# Shaping a minibinder for a replication-region DNA-binding domain

A lone tryptophan, set in a short helix beside a histidine and a tyrosine, was the landmark of this site. The target was the Replication region DNA-binding N-term protein from Actinomycetes, possibly just one domain of it, and the site extended onto a long helix rich in leucine and arginine. The starting design was a 63-residue minibinder with two helices.

Target sequence: MSDRTPAEVLLQARRRDSQAKRGKVLATLDDMFRRGDPVSFTAVAKRAGVSHWLVYADGVREHIDAARTQQDRKPHRDQQTGLAPSTASLNTDLELTRTDNSKLRAERDQLKAALRRRLGEQLNQLSNQSLVDRVDELAEHNQRLAAEADRLRTDNDTLRQRLAEAEEDLTGVRAALRRMMHHKNTADPAG

Starting binder: GPMTPEEFAEFKERAFDDFFAELEAREARGESGDDDEVDEEIESFPLRMQIEEIRFLLARLAQ

A model of the two together, with the target as the first chain:
Amino acid sequence: MSDRTPAEVLLQARRRDSQAKRGKVLATLDDMFRRGDPVSFTAVAKRAGVSHWLVYADGVREHIDAARTQQDRKPHRDQQTGLAPSTASLNTDLELTRTDNSKLRAERDQLKAALRRRLGEQLNQLSNQSLVDRVDELAEHNQRLAAEADRLRTDNDTLRQRLAEAEEDLTGVRAALRRMMHHKNTADPAG
Amino acid sequence: GPMTPEEFAEFKERAFDDFFAELEAREARGESGDDDEVDEEIESFPLRMQIEEIRFLLARLAQ
Repeated sequence: MSDRTPAEVLLQARRRDSQAKRGKVLATLDDMFRRGDPVSFTAVAKRAGVSHWLVYADGVREHIDAARTQQDRKPHRDQQTGLAPSTASLNTDLELTRTDNSKLRAERDQLKAALRRRLGEQLNQLSNQSLVDRVDELAEHNQRLAAEADRLRTDNDTLRQRLAEAEEDLTGVRAALRRMMHHKNTADPAG
Repeated sequence: GPMTPEEFAEFKERAFDDFFAELEAREARGESGDDDEVDEEIESFPLRMQIEEIRFLLARLAQ
């Protein structure tokens, strides 16, 4: 899954540079939060000496949002909640952009669900193919074992037959030897 | 046909560079909107990129 191409190498180098600047931003954020300074995206960017866009980047933005949320939870925070700014600056362009972003969020969520379903189907297919491969392997092994068992059975039968023939020959030789000993005692005339 | 992973990575890099270059140029011309408009525009960019990436992945899984 992770063979790197030349484009991926260049992207990784760009990520390292951005990551160093991210560390600077996060340290600045921690310092501002510890001091009780108001946290905003513009204030963090100015204090860290980084571009405005870096504080909005994935991974950095989430930390700034979390710090702002924690500042809003302080019990003495006197926000005068009756002055929520959501409707105070009506702007047709802003409302259109917010509506478009809401549609984008809905589309993203639908696509995430589709991706999750497709990945689950792919995993099921791979698991089923792995089981088919194992069944084929076991069938081949079973055939090899059966052939070997048949070969050993045939060899065993052959060896038993040869043993029986050798025992029969030995019995015959012993019987002939006994006859020779009887005939030797009754000496055959030359003749 | 569908993009290769290398083509998609270049597409993402170009889109990122173009978006921030446009915002920087707009600020240099004094044409930035108010903070709420800038916030909303900046939020739309990662949403569009996530959509494109999921579409790319779905297309790869289809083939």

All structures here were computed, and each effect came from a model's assessment of the interface, not from measurement.

At the outset, the binder's first helix laid Phe20 against that tryptophan, Trp53, while its second helix followed the target's long helix. Each step made replacements in the incumbent, the best binder up to that point.

## 1. Glu40Asp

We begin with Glu40Asp, in the binder's second helix. The glutamate lay against the target's Leu94, Thr97 and Arg98, formed a salt bridge with that arginine and hydrogen-bonded to Asn101.

Modeling suggested that, upon this replacement, the binder lost much of its affinity, so the starting design stayed. No reliable pose emerged. Aspartate keeps the charge but is shorter and less suited to helices, and it may have held that charge awkwardly close to the backbone.

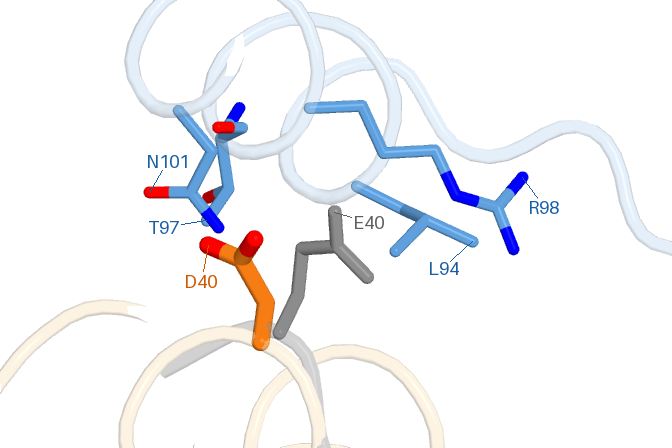
Glu40Asp laid onto the earlier pose near Leu94, Thr97, Arg98 and Asn101, with the old side chain gray, the new one orange and target residues blue. Here and below, any dashes link polar atoms that lie close in one sampled model; the description keeps to bonds found in a majority of the models.

## 2. Glu40Asp/Glu43Asp

Next, Glu40Asp was paired with Glu43Asp. Beyond the contacts at position 40, the binder's Glu43 had formed salt bridges with the target's Arg61 and Arg105.

Once both were in the sequence, predicted affinity was far lower, and the pair was dropped. Again the model could not place the binder with confidence. Since Glu40Asp had done that alone, we learned little about position 43.

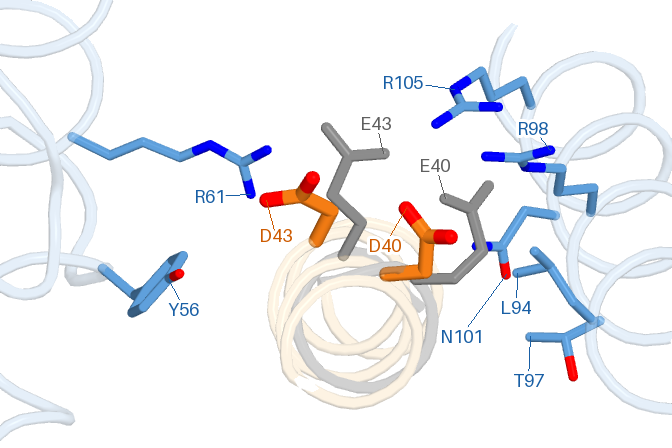
Glu40Asp/Glu43Asp laid onto the earlier pose near the target's Arg61, Arg98, Asn101 and Arg105.

## 3. Phe16Arg/Glu24Asp/Gln50Glu/Leu57Gln

This step involved both binder helices. Phe16 had no lasting contact, and Glu24 only grazed the target's Trp53. Gln50 hydrogen-bonded to the target's Arg108, and Leu57 rested on its Leu115.

For predicted binding, the combination was beneficial, and it became the incumbent. Arg16 now lay against Trp53, and Asp24 hydrogen-bonded to the target's Ser51 and His52, including the histidine's backbone. Glu50 formed salt bridges with Arg108 and Lys112, while Gln57 stayed on Leu115. The binder's Leu23 and Glu27 also reached the target's His52 and Lys46, respectively.

A fuller grip around the tryptophan and better charge pairing could both have helped, but no replacement was isolated.

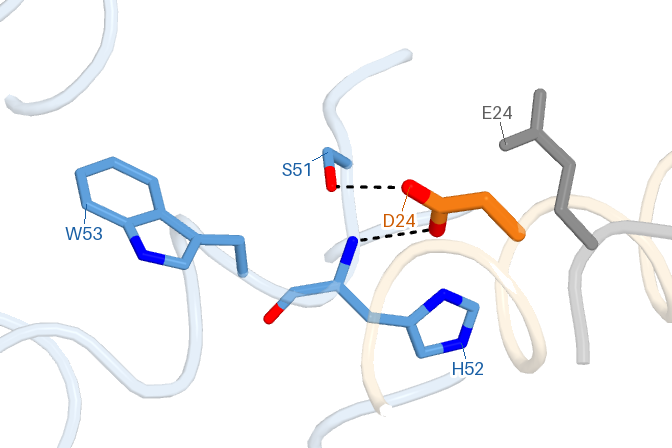
Glu24Asp beside the target's Ser51, His52 and Trp53.

## 4. Phe45Leu

Phe45Leu exchanged one hydrophobic residue for another at a second-helix position with no consistent target contact.

The modeled outcome, with the incumbent as the point of comparison, was a wash, and Phe45 stayed. Leucine did not engage the target either, which probably explains the indifference.

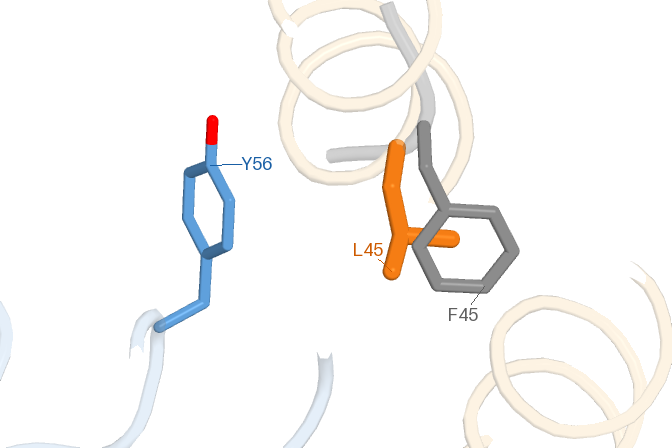
Phe45Leu with the target's Tyr56.

## 5. Ile42Val

Ile42Val removed a single carbon from a binder side chain that sat against the target's Tyr56.

The model expected binding to rise, and valine was carried forward. It still met Tyr56, but other contacts moved. The binder's Glu27 shifted its packing from the target's Lys46 to His52, and its Asp35 left the target's Thr42 and Lys46 to hydrogen-bond with Ser40. The smaller side chain may have let the surfaces settle together more comfortably, though these exchanges gave no clear explanation.

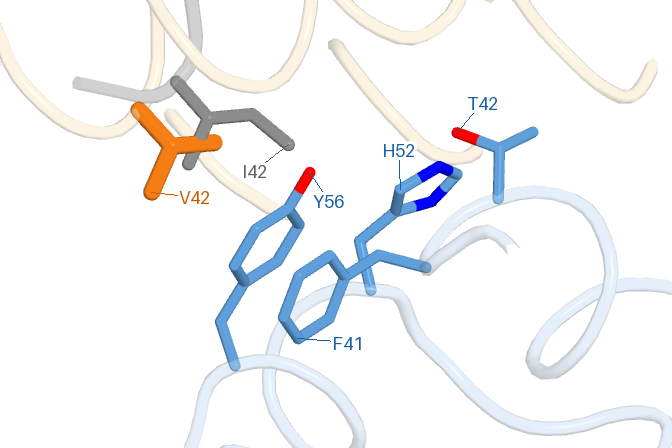
Ile42Val among the target's Phe41, Thr42, His52 and Tyr56.

## 6. Glu41Leu

Consider Glu41Leu, at a binder position that only brushed the target's Thr97.

It tended to leave predicted binding alone and was not adopted. Leucine made the same glancing contact, apparently too peripheral for its hydrophobicity to count. A salt bridge from the binder's Asp36 to the target's Arg68 disappeared without evident cost.

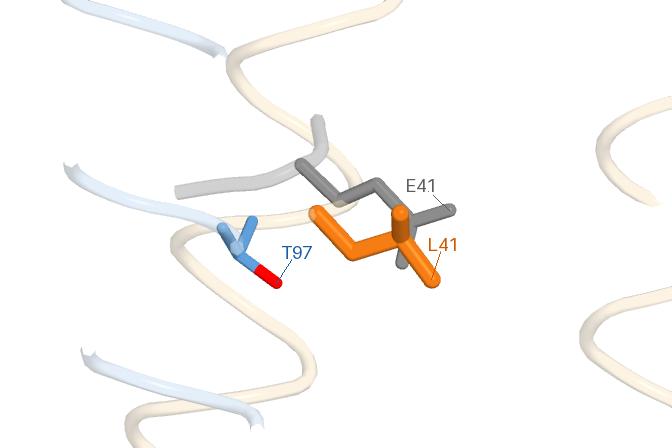
Glu41Leu beside the target's Thr97.

## 7. Asp24Thr/Asp39Tyr

Here two binder aspartates were replaced. Asp24 had hydrogen-bonded to the target's Ser51 and His52, while Asp39 had a hydrogen bond to Tyr56 and a salt bridge to Arg68.

Modeling suggested that the binder lost affinity, and the incumbent stood. Thr24 made no lasting contact, and Tyr39 lay against the target's Phe41 and Arg61 instead of its former partners. The binder's Leu23, Glu27 and Asp35 lost contacts too. The ring's new packing seemingly could not repay the lost polar interactions, though either replacement could have been responsible.

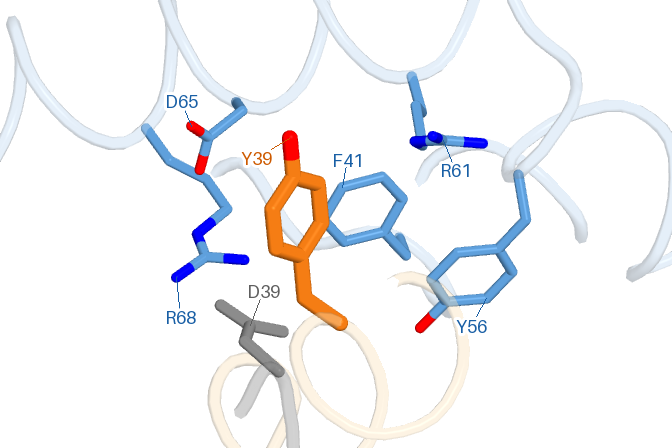
Asp39Tyr among the target's Phe41, Tyr56, Arg61 and Arg68.

## 8. Asp39Glu/Pro46Leu

Asp39Glu lengthened the acid that contacted the target's Tyr56 and Arg68. With it came Pro46Leu, at a second-helix position with no regular partner.

Once these were in place, predicted affinity was higher, giving us a new incumbent. Glu39 kept the Arg68 salt bridge but not the Tyr56 hydrogen bond, and Leu46 just grazed the target's Arg61. The binder's Arg16 and Asp17 gained hydrogen bonds to Trp53, and its Glu43 gained a salt bridge to Arg105, while its Asp36 and Glu37 shed contacts.

Glutamate and leucine both favor helices more than the residues they replaced, so a steadier helix is a plausible reason. Their contributions were not separated.

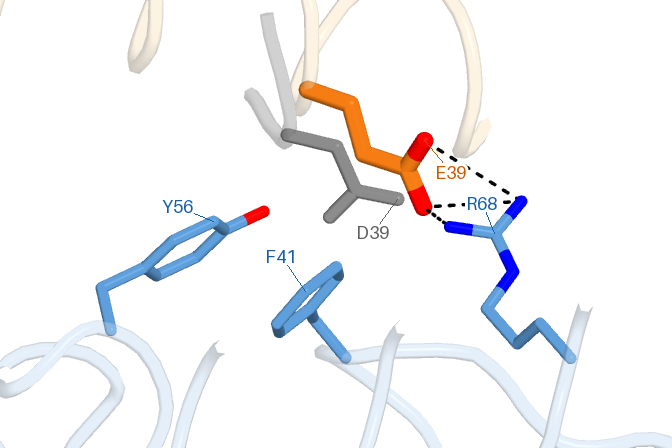
Asp39Glu near the target's Phe41, Tyr56 and Arg68.

## 9. Glu39Arg/Ser44Val/Leu46Asn/Leu58Val

These replacements all lay in the binder's second helix. Glu39 had paired with the target's Arg68, Ser44 had hydrogen-bonded to Asn101, Leu46 had skimmed Arg61, and Leu58 had covered Ala114, Leu115 and Arg118.

For modeled binding, the set was very harmful, and it was discarded. Arg39 found a salt bridge with the target's Asp65 but sat near the positive Arg61 and Arg68. Val44 packed around Asn101 without the hydrogen bond, Asn46 remained marginal, and Val58 reached only Leu115. The hydrogen bonds to Trp53 vanished as well. Charge repulsion, thinner packing and a weakened helix may all have contributed.

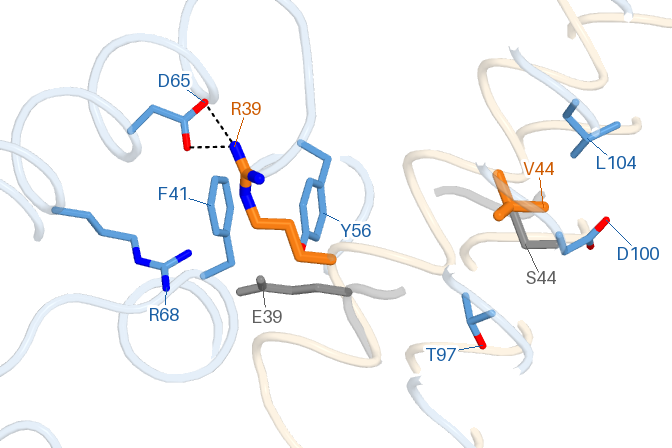
Glu39Arg/Ser44Val with the target's Tyr56, Asp65, Arg68, Asp100 and Leu104.

## 10. Phe11Trp/Ile54Leu

The binder's Phe11 had no persistent target contact, whereas its Ile54 rested on the target's Leu111 and Leu115.

Against the incumbent, the predicted outcome of replacing both was a draw, so neither was kept. Trp11 stayed out of the interface. Leu54 held Leu111 and traded Leu115 for Arg108 and Lys112, whose long carbon chains probably offered comparable packing.

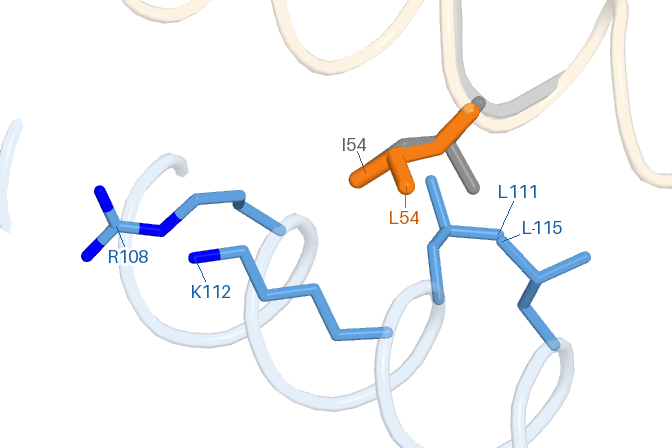
Ile54Leu among the target's Arg108, Leu111, Lys112 and Leu115.

## 11. Glu40Ala/Ile54Leu

Ile54Leu, at the contact with the target's Leu111 and Leu115, now came with Glu40Ala. That removed the binder side chain touching Leu94, Thr97, Arg98 and Asn101.

The model expected binding to hold, and the incumbent remained. Leu54 packed as in step 10. Ala40 kept contact with Thr97 and a backbone hydrogen bond to Asn101, but the Arg98 salt bridge was gone.

That bridge therefore looked dispensable, at least in this background. Aspartate's earlier penalty may have reflected a misplaced charge or poor helix formation, both of which alanine avoids.

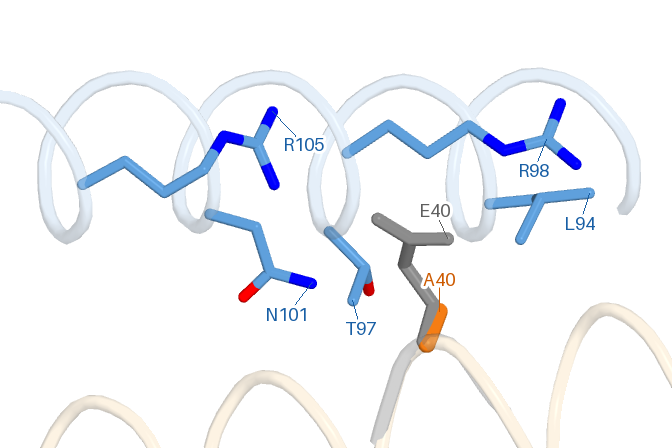
Glu40Ala facing the target's Leu94, Thr97, Arg98 and Asn101.

## 12. Asp24Pro/Asp35Tyr/Ile51Met/Arg55Tyr

Consider changes at both ends of the interface. The binder's Asp24 had held the target's Ser51 and His52, and Asp35 had touched its Ser40 and Thr42. The binder's Ile51 had nestled among Leu104, Glu107, Arg108 and Leu111, while Arg55 had paired with Glu107 and leaned on Leu111.

Together they worsened predicted binding sharply and were set aside. The pose shifted, and Pro24, Tyr35 and Tyr55 found no stable partners, although Met51 kept the isoleucine's neighbors. The Trp53 hydrogen bonds were also lost. Proline may have distorted the first helix, but several polar anchors disappeared at once, so the blame could not be assigned.

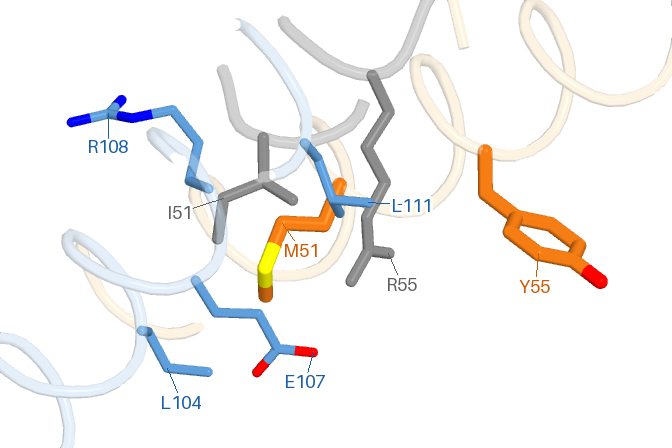
Ile51Met/Arg55Tyr against the target's Leu104, Glu107, Arg108 and Leu111.

## 13. Glu43Phe/Ala62Glu

The binder's Glu43 had bridged the target's Arg61 and Arg105, while Ala62, near the binder's end, scarcely reached Arg118.

Modeling suggested that, with both replaced, the binder retained its affinity, and the incumbent stayed. Phe43 gave up the salt bridges and settled on the target's Tyr56, while Glu62 paired with Arg118. Gains may have offset losses, or these salt bridges may have been worth little.

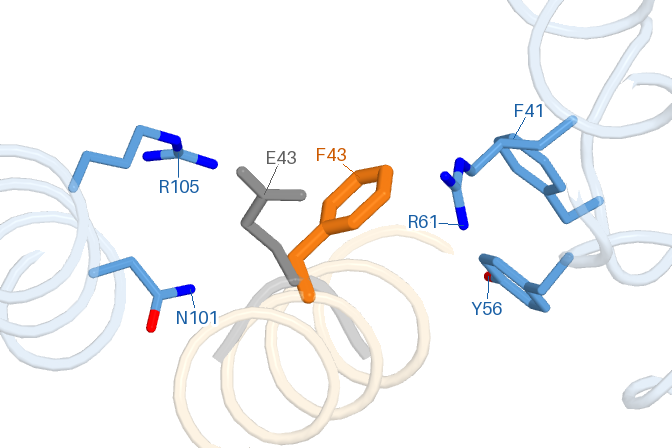
Glu43Phe near the target's Tyr56, Arg61 and Arg105.

## 14. Glu13Tyr/Glu37Gln/Glu43Asp/Ala62Ile

Before this step, the binder's Glu13 paired with the target's Arg14, and Glu37 lay on Leu94. Glu43 bridged Arg61 and Arg105, and Ala62 brushed Arg118.

Once the replacements were in, predicted affinity was about unchanged, and none was carried forward. Tyr13 packed against the target's Leu11 and Arg14, and Gln37 hydrogen-bonded to Thr97 and the Leu94 backbone. Asp43 kept its salt bridges, while Ile62 remained marginal. These looked like even trades, and they showed that the model could accommodate aspartate at position 43.

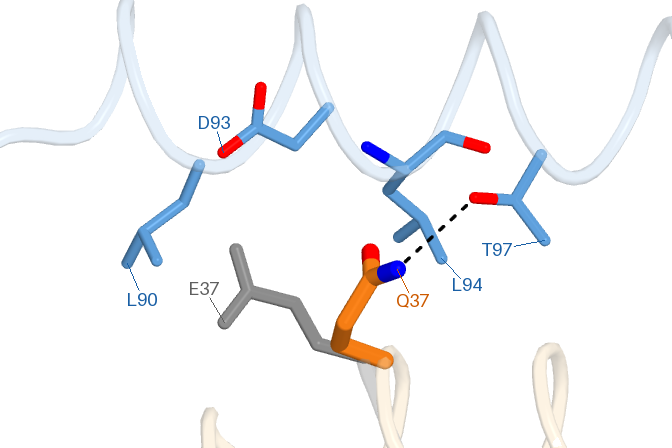
Glu37Gln beside the target's Leu90, Asp93, Leu94 and Thr97.

## 15. Asp35Ser/Glu40Arg/Glu43Gln/Leu46Met

The binder's Asp35 had contacted the target's Ser40 and Thr42. Its Glu40 had paired with Arg98 amid neighboring contacts, its Glu43 had paired with Arg61 and Arg105, and its Leu46 had grazed Arg61.

For predicted binding, this set was harmful, and it was not kept. Ser35 preserved the hydrogen bond to the target's Ser40, but Arg40 touched only Thr97, and Gln43 and Met46 made just fleeting contacts. Designs lacking either glutamate had been tolerated, so the trouble may have been removing several acids together while adding positive charge opposite an arginine-rich surface.

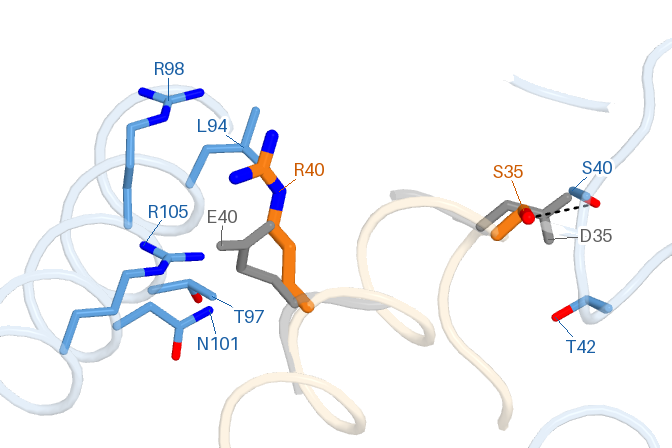
Glu40Arg/Asp35Ser with the target's Ser40, Thr42, Thr97 and Arg98.

## 16. Asp35Glu/Glu50Asp/Ile51Phe/Gln57Glu

Here the binder's Asp35 had touched the target's Ser40 and Thr42, and Glu50 had paired with Arg108 and Lys112. Ile51 had sat among Leu104, Glu107, Arg108 and Leu111, and Gln57 on Leu115.

The modeled outcome relative to the incumbent was a large loss, and the set was rejected. Glu35, Phe51 and Glu57 kept their predecessors' partners, while Asp50 no longer reached Lys112. Nearby, the binder's Arg48, Ile54 and Arg55 lost their respective contacts with Leu104, Leu115 and Glu107. The bulky phenylalanine may have wedged the helices apart, although it was never tested alone.

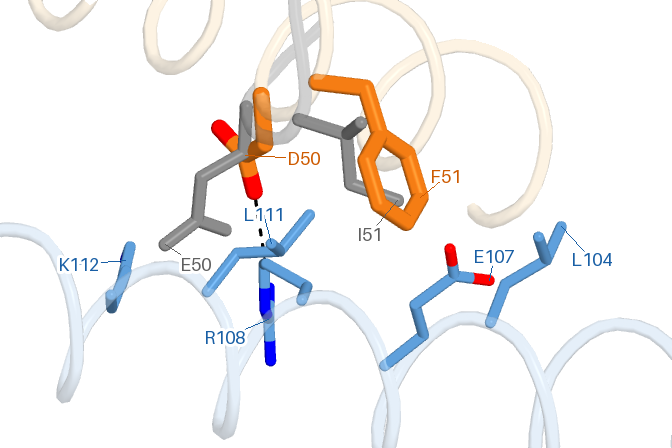
Ile51Phe/Glu50Asp against the target's Leu104, Glu107, Arg108, Leu111 and Lys112.

## What this target wants from a binder

The best design came from step 8 and carried Phe16Arg/Glu24Asp/Asp39Glu/Ile42Val/Pro46Leu/Gln50Glu/Leu57Gln. It was predicted to bind far better than the start, with a confidently modeled interface.

Final binder: GPMTPEEFAEFKERARDDFFAELDAREARGESGDDDEVEEEVESFLLRMEIEEIRFQLARLAQ

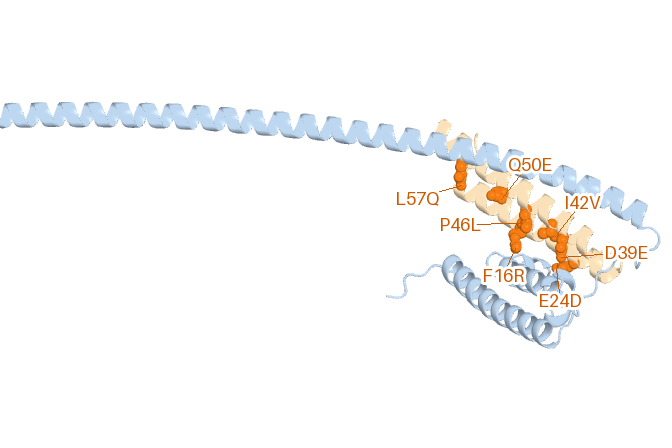
The final complex, with the target pale blue, the binder pale orange and the side chains that differ from the start as orange spheres.

Around the target's Ser51, His52 and Trp53, the predictions favored packing framed by hydrogen bonds. The binder's Phe20 and Leu23 supplied the packing, with Arg16, Asp17 and Asp24 as polar partners. Against the target's Tyr56, valine was preferred to isoleucine at binder position 42, the only gain traced to a single replacement.

Along the target's long helix, from Leu104 to Leu119, the favored design presented aliphatic side chains: Leu47, Ile51, Ile54, Leu58 and Leu61. Leucine also served at position 54. Beside them, the binder's Arg55 paired with the target's Glu107, and its glutamates at 39, 40, 43 and 50 faced target arginines. Those at 40 and 43 were each replaceable in some combinations, and binder positions 41 and 45 accepted leucine with little effect.

The predictions argued most directly against aspartate at binder position 40. More tentatively, since these changes came in groups, they disfavored arginine at 39 or 40, the loss of Asp24, and methionine or phenylalanine in place of Ile51.